A tryptophan set among aliphatic side chains marks one end of the binding site on this target, a HEAT repeat domain-containing protein from Pseudanabaenaceae. The site also takes in a short strand and several helices.

Target sequence: METRELDNLGEARANISAIDQDDQAEIIRVLREWKDIQAIANLLMYPDLISENERIDYVLAGLRETNFTYLVLASVVGLGQLNIEALPAQLITQLIDQLIAVTKGDSEVVAERASVFLAERLWHFGDTYTTQIIGLLDHPSKVVRHNTLVALIPLVGLENIRRIIENAVQQGLLSVTGQLAAEQKLSEIAGFSKDNTIDSSQFDVDLLSAPLLAYIPNLDEMSP

Starting minibinder, 84 residues: MRRRRRYRITAVEVKVTPPDPDSGGLKVEVKVKVGDDDKYFEFTFDFLLYYEDDDDKKDLLRQIKELVEFAVYFASFIIKILNR

Folding the sequences together gives this model.
Amino acid sequence: METRELDNLGEARANISAIDQDDQAEIIRVLREWKDIQAIANLLMYPDLISENERIDYVLAGLRETNFTYLVLASVVGLGQLNIEALPAQLITQLIDQLIAVTKGDSEVVAERASVFLAERLWHFGDTYTTQIIGLLDHPSKVVRHNTLVALIPLVGLENIRRIIENAVQQGLLSVTGQLAAEQKLSEIAGFSKDNTIDSSQFDVDLLSAPLLAYIPNLDEMSP
Amino acid sequence: MRRRRRYRITAVEVKVTPPDPDSGGLKVEVKVKVGDDDKYFEFTFDFLLYYEDDDDKKDLLRQIKELVEFAVYFASFIIKILNR
């Protein structure tokens, strides 16, 4: 099995080394000198440009930024680039706590991206986070609710999850509405048809259409 | 010292790979293609999505659209630097 960091966490990469050496040097120089919110977001997206210690620091700071969605999104990508299982336990706790806070935050797109990390990686760290994420079964986004349930199943086991959900309602961590929705999802998983896959052929050509190109922002209007 | 550039996004490509039965995640690859008169390169962004086999594919398309916007935003910032 190859490394899972890029494929499993929605990581971004760019091949900056394929461009002219003068252009590459200018990108690196400007990003490292400016270090404004947009520059930090870009440094996080290109893993070879910063050290792991720098990435940890930028991720921690970026996961706290509530006013710039692209920095928070880049921070979730940067978190996926870390070998988080090898970090000291205190640092793992800090990173996971910040990620959970981001998932609970106001930005739907950010919360949805953060919840993918929960679904993919959280079970590696044991069941200590069950209490912290169970309330995300009340999240307004169905993507977050789904990914939270996916995260919980390996954390507590499919045979225990209904009991854990009931206990969460009794503890005031989850609403009865959230309980009923989660239990409906669990019933659907148990009766799930494996033949209901999305037809990927409908995405091959239409996503390259002129409307997508016309959506590209005006570069002269972008502010650093 | 450095040659001034007029880089532009020339294409955005999206590739969606069906879920591996073992992994369960839908893989979305966004390529942002960039060109000048004499130089071409691209950014590649790989994303993982979870989708439900439910009746509403609009939510999946919404998520893909948001990921494309994310990719374009980051590529555009680098292009702005290069075109200074």

The structures are computed, and every change in binding described here is a prediction, not a measurement. Each round mutated the baseline, the best binder up to that point.

Round 1 made Glu52Ala in a binder loop, where the glutamate lay against target His146 and formed a salt bridge with Lys185. Predicted binding was stronger, and the mutation was kept. Ala52 now touched target Glu188, and the binder shifted, bringing its Tyr40 and Phe41 against target Ala18 and Ile16. Removing a negative charge near Glu188 may have outweighed the lost salt bridge.

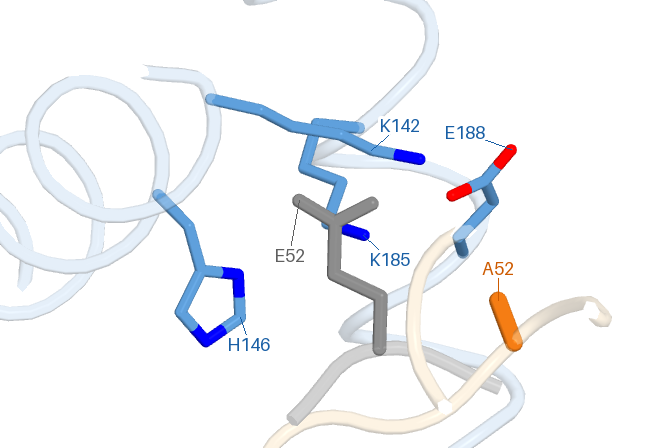
Glu52Ala, with the old side chain gray, the new one orange, and target Lys142, His146, Lys185 and Glu188 blue. These views use one predicted model apiece and draw its polar contacts as dashes; some don't hold up in repeat predictions, and the text doesn't count them.

Round 2 tried Arg5Val+Asp38Pro+Arg84Lys, all in loops. Arg5 paired with target Asp23, Asp38 grazed target Ala18, and Arg84 bridged to target Glu26 while resting on Trp34, near Arg29. The predicted effect was negative. Both arginines' salt bridges disappeared, and Lys84 hardly reached the tryptophan. Lysine may be a poor substitute for arginine's flat guanidinium group there, though the mutations were not separated.

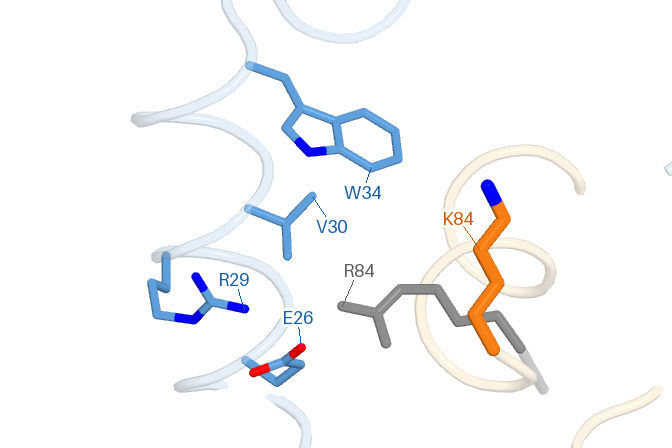
Arg84Lys beside target Glu26, Arg29, Val30 and Trp34.

Round 3 combined Arg5Glu+Arg62Ile+Glu69Leu. Arg5 paired with target Asp23; on the binder's helix, Arg62 paired with target Glu112 and Glu69 lay against target Tyr215. The set was predicted to be tolerated, and the baseline stayed. Positions 5 and 62 lost steady contact, while Leu69 only brushed target Tyr70 and Tyr215. These salt bridges seem dispensable, unless binder Leu48's new contact with target Leu9 compensated.

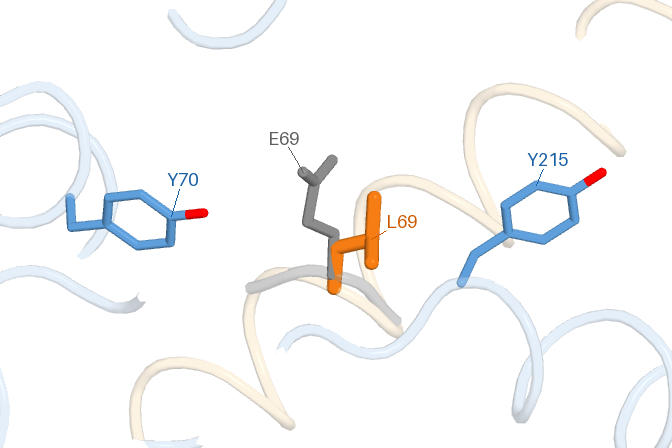
Glu69Leu with target Tyr70 and Tyr215.

Round 4 introduced Glu42Phe+Tyr50Phe+Glu66Arg. Glu42, in the binder's third strand, paired backbone to backbone with target Asn15. Loop residue Tyr50 touched target Ile189 and Phe192, and helical Glu66 touched target Val109, close to Glu112. Predicted affinity was lower. Phe42 kept the strand pairing and Arg66 still met Val109, but Phe50 left the tyrosine's partners. That lost packing is a plausible, unproven cause.

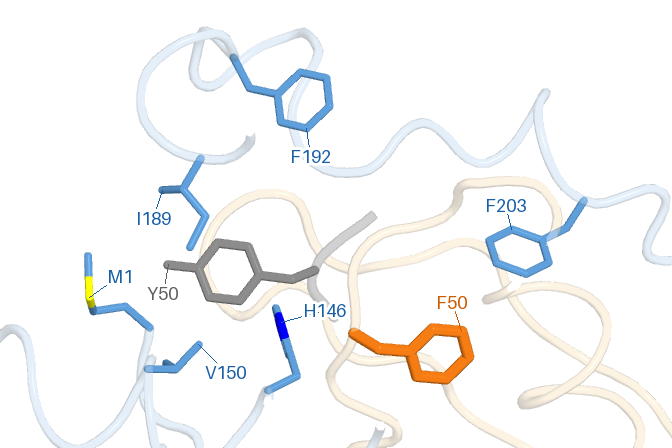
Tyr50Phe among target His146, Val150, Ile189 and Phe192.

Round 5 made Leu61Ile, at a helix position touching target Phe203 and Val205. Predicted binding was essentially unchanged, so leucine remained. Isoleucine held on to Phe203 but not Val205, suggesting that the valine contact contributed little.

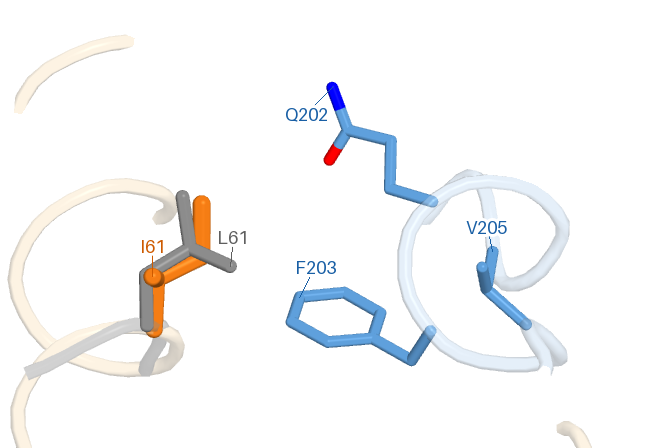
Leu61Ile near target Gln202, Phe203 and Val205.

Round 6 brought Asp46Pro+Ser76Asn+Ile78Leu. Asp46, in the third strand, touched target Gly10 and made a backbone hydrogen bond to Arg113. On the helix, Ser76 met target Leu219, and Ile78 met target Ile27, Leu31 and Asn42. The combination was predicted to be advantageous and joined Ala52 in the baseline. In a shifted pose, Pro46 retained the hydrogen bond and lay along target Leu9 through Ala12. Asn76 lost steady contact, and Leu78 kept the same partners. Proline's rigid ring may fit this stretch well, but it cannot take sole credit.

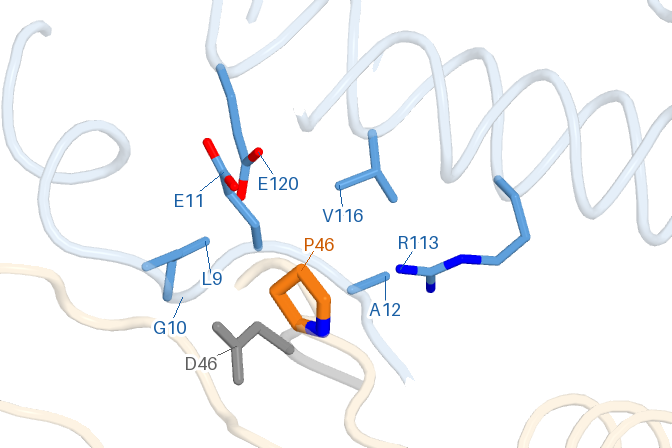
Asp46Pro with target Leu9 through Ala12, Arg113, Val116 and Glu120.

Round 7 tested Val12Ile+Leu82Ser+Arg84Gln. Val12, in the first strand, touched target Leu213. Near the binder's end, Leu82 lay against target Asp23, Glu26 and Ile27, and Arg84 engaged target Glu26 and Trp34. Predicted binding was much weaker. Ile12 lost its contact, Ser82 and Gln84 only skimmed the surface, and the binder moved, breaking the backbone pairing of its Thr44 with target Arg13. Losing nonpolar bulk and a salt bridge together probably loosened the helix end, though position 12 may also have contributed.

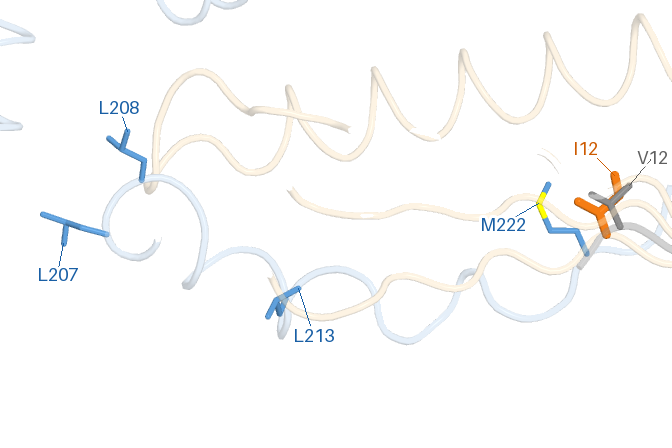
Val12Ile near target Leu207, Leu208, Leu213 and Met222.

Round 8 applied Pro18Asp+Lys65Arg+Phe77Met. Loop residue Pro18 grazed target Ser200; on the helix, Lys65 had no stable partner, and Phe77 sat among target Leu31, Trp34, Gln38 and Ala39. The predicted effect was neutral, and nothing was adopted. Asp18 made no lasting contact and Met77 kept only Gln38, while Arg65 reached target Leu212 and Tyr215. Gains and losses may have cancelled.

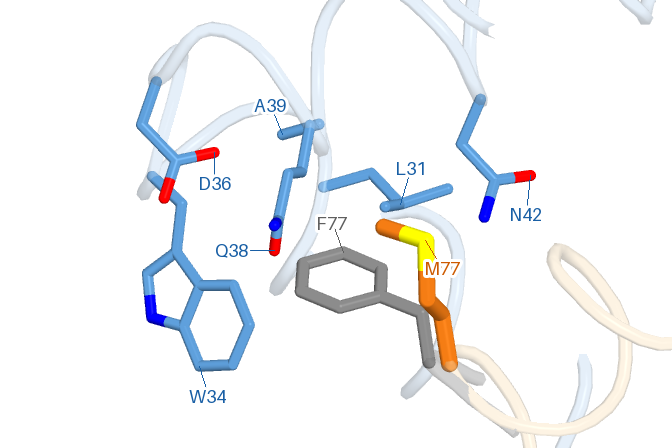
Phe77Met among target Leu31, Trp34, Gln38 and Ala39.

Round 9 reversed a charge with Glu66Lys. The glutamate rested on target Val109, near the acidic Glu108 and Glu112. Predicted affinity stayed about level, and the baseline stood. Lysine kept the valine contact and removed the like-charge pairing, but formed no salt bridge with either acid. Charge at this position apparently mattered little.

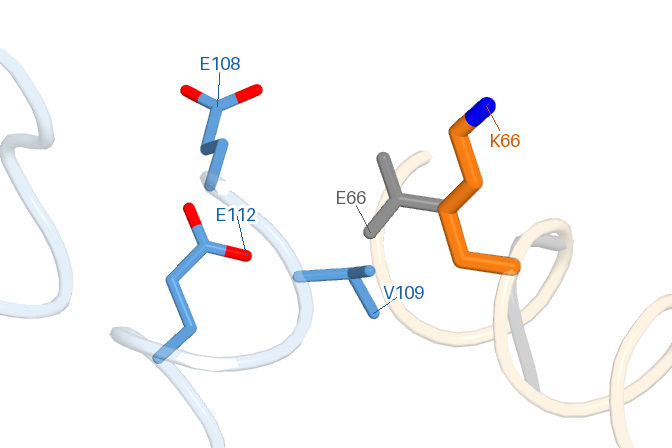
Glu66Lys beside target Glu108, Val109 and Glu112.

Round 10 made Arg2Gly+Leu26Met+Pro46Val. Arg2 by now had no regular partner, strand residue Leu26 brushed target Leu9, and Pro46 lined target Leu9 through Ala12 and hydrogen bonded to Arg113. These mutations were predicted to be severely damaging. Gly2 and Met26 made no steady contact, Val46 touched only target Leu6, and the displaced binder lost the pairing of its Glu42 with target Asn15. Proline's constrained backbone may have helped align the strand, although it was not changed alone.

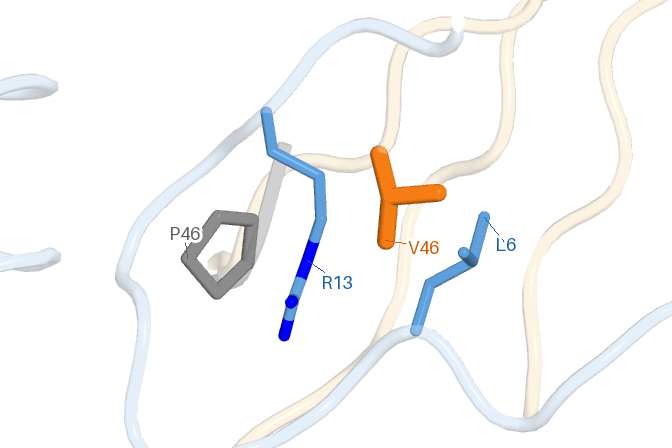
Pro46Val with target Leu6 and Arg13, the old binder laid onto the new pose.

Round 11 examined Tyr7Phe+Leu48Arg+Ile81Gln. Loop residue Tyr7 hydrogen bonded to target Asp23, strand residue Leu48 touched target Ala119, and helical Ile81 nestled among target Ile27, Val30, Leu31 and Trp34. Predicted affinity was far lower. Arg48 gained a salt bridge to target Glu120, but Phe7 lacked the hydroxyl for its hydrogen bond, and Gln81 retained only Val30. A polar amide in that hydrophobic patch is a likely contributor.

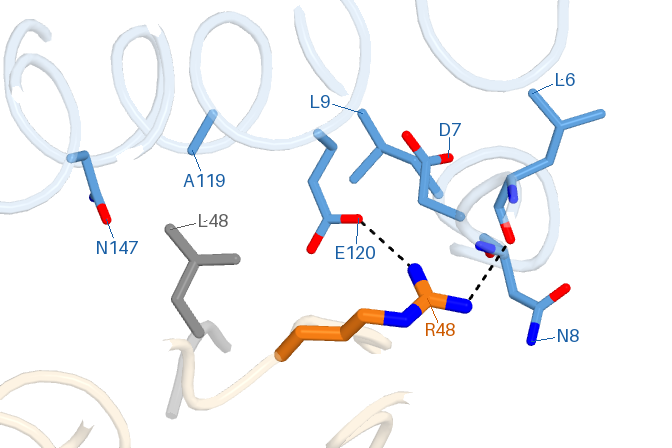
Leu48Arg near target Leu6, Leu9, Ala119 and Glu120.

Round 12 placed Ser23Lys in a loop that touched target Asn8. The mutation was predicted to be tolerated but was not carried forward. Lysine made only glancing contact with target Leu6, as might be expected at an edge where a long side chain can point into solvent.

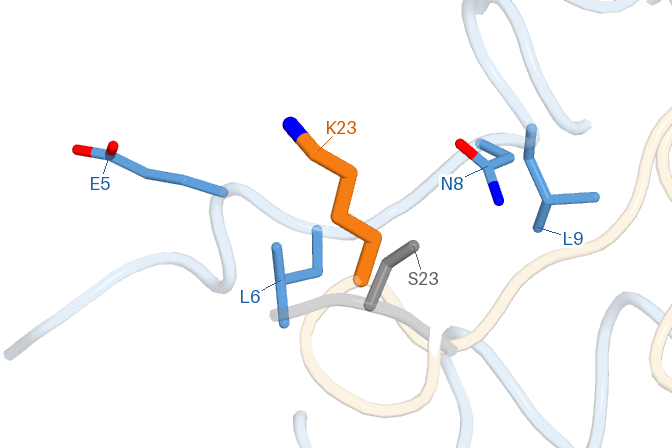
Ser23Lys with target Glu5, Leu6, Asn8 and Leu9.

Round 13 turned to Lys39Leu, at a loop residue that formed a salt bridge with target Asp20. The predicted effect was strongly negative. Leucine found target Ile16 and Ile19, but the pose changed and binder Phe41 lost those same partners. The salt bridge probably helped position the neighbouring strand, and the new nonpolar contact seems to have come at the expense of an existing one.

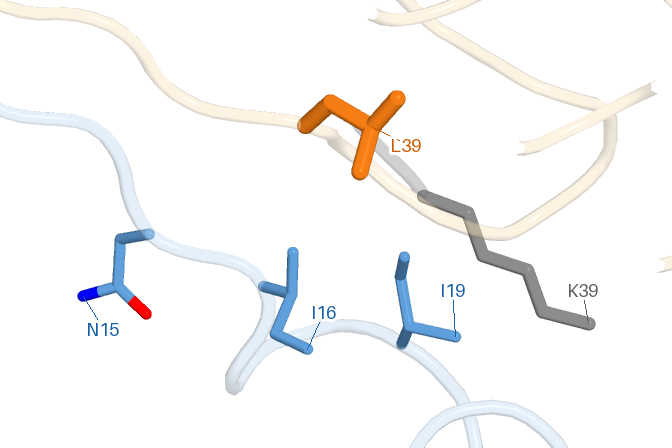
Lys39Leu with target Asn15, Ile16 and Ile19, the old binder superimposed on the new pose.

Round 14 combined Phe43Tyr+Phe47Trp+Phe77Glu. In the third strand, Phe43 touched target Ala14, and Phe47 grazed target Leu9 and Arg113; Phe77 occupied the patch around target Trp34. Predicted binding hardly moved, so the baseline held. Tyr43 kept its partner, Trp47 spread across target Leu9, Ala12, Val77, Arg113 and Val116, and binder Glu77 touched only target Gln38. The larger ring may have offset the loss, or Phe77 may matter less than its contacts suggest.

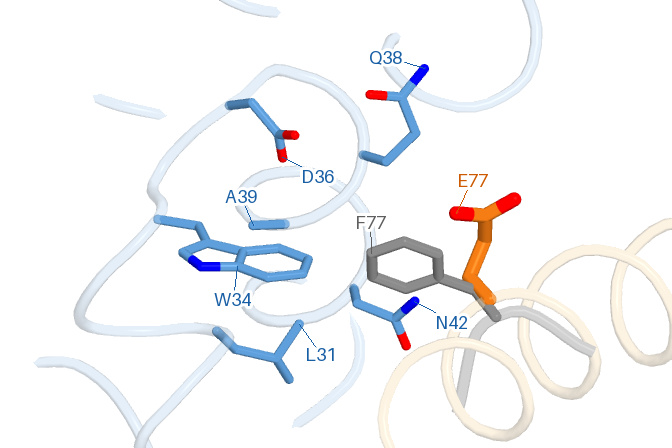
Phe77Glu among target Leu31, Trp34, Asp36 and Gln38.

Round 15 made Tyr73Trp on the helix, where tyrosine hydrogen bonded to target Gln38 and leaned on Phe68 and Tyr70. Predicted affinity was similar, and tyrosine stayed. Tryptophan gave up the hydrogen bond and lay against target Gln38, Ala41 and Tyr70, apparently an even exchange between aromatic rings.

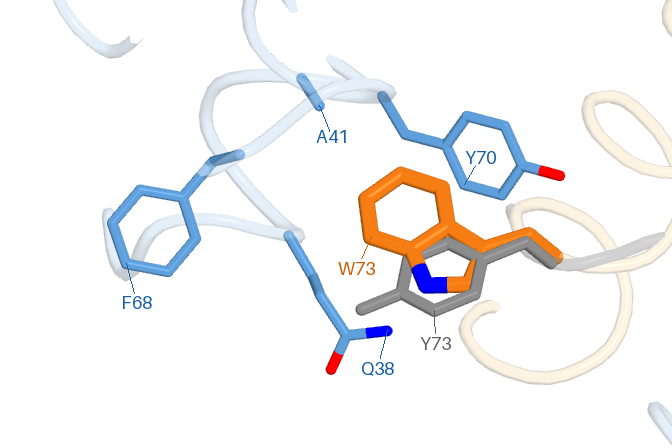
Tyr73Trp beside target Gln38, Ala41, Phe68 and Tyr70.

Round 16 changed successive helix turns with Lys57Ile+Leu61Lys+Lys65Arg. Lys57 touched target Phe203, Leu61 now only grazed target Leu219, and Lys65 lacked a steady partner. Predicted binding was stronger, making this the new baseline. Ile57 met target Ile198 and Phe203, Lys61 also lay on Phe203, and Arg65 reached target Leu212. Binder Val12 gained a backbone hydrogen bond to target Ser209. Better coverage of this nonpolar surface, partly by the aliphatic stems of lysine and arginine, probably explains the joint gain.

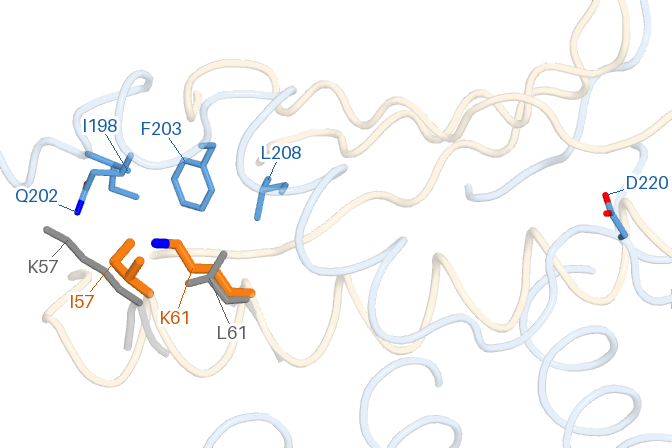
Lys57Ile and Leu61Lys near target Ile198, Gln202, Phe203 and Leu208.

The best design overall carried Asp46Pro+Glu52Ala+Lys57Ile+Leu61Lys+Lys65Arg+Ser76Asn+Ile78Leu. Its predicted binding was far stronger than the starting design's, and its interface was modelled with confidence.

Final sequence: MRRRRRYRITAVEVKVTPPDPDSGGLKVEVKVKVGDDDKYFEFTFPFLLYYADDDDIKDLKRQIRELVEFAVYFANFLIKILNR

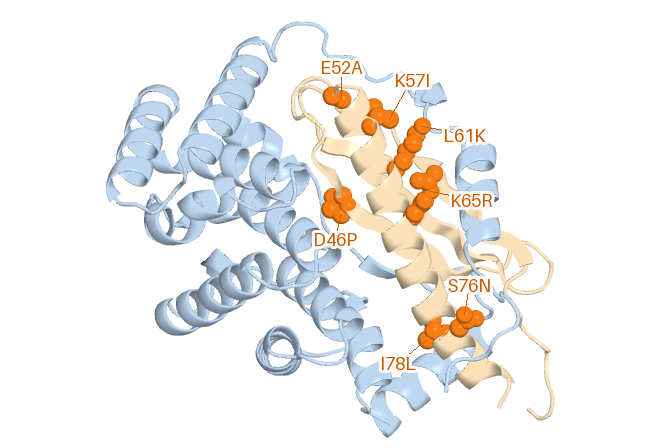
The final complex, with the target pale blue, the binder pale orange, and side chains that differ from the start as orange spheres.

Against this target, the predictions favor a binder helix with a broad hydrophobic face. Binder Phe70 and Phe74 cover target Met45 and Tyr70, with either tyrosine or tryptophan alongside at 73. Binder Leu78, Ile81 and Leu82 cover the patch around target Ile27, and Arg84 meets target Glu26 and Trp34. Earlier in the helix, Ile57, Lys61 and Arg65 are favored as a group against target Ile198, Phe203 and Leu212.

They also favor a binder strand whose residues 42 and 44 pair with the backbone of target Asn15 and Arg13. It is flanked by Lys39, which reaches target Asp20, and by proline at 46. In the loop that follows, alanine is preferred to glutamate at 52.

The clearest thing to avoid is trading binder Lys39 for leucine. Valine at 46, polar residues at 81 or 82, and replacements of Arg84 also accompanied weaker predicted binding, though only in combination with other mutations. Charges need judging one site at a time: some salt bridges were lost at no predicted cost, and relieving the apparent repulsion at binder position 66 brought no predicted gain.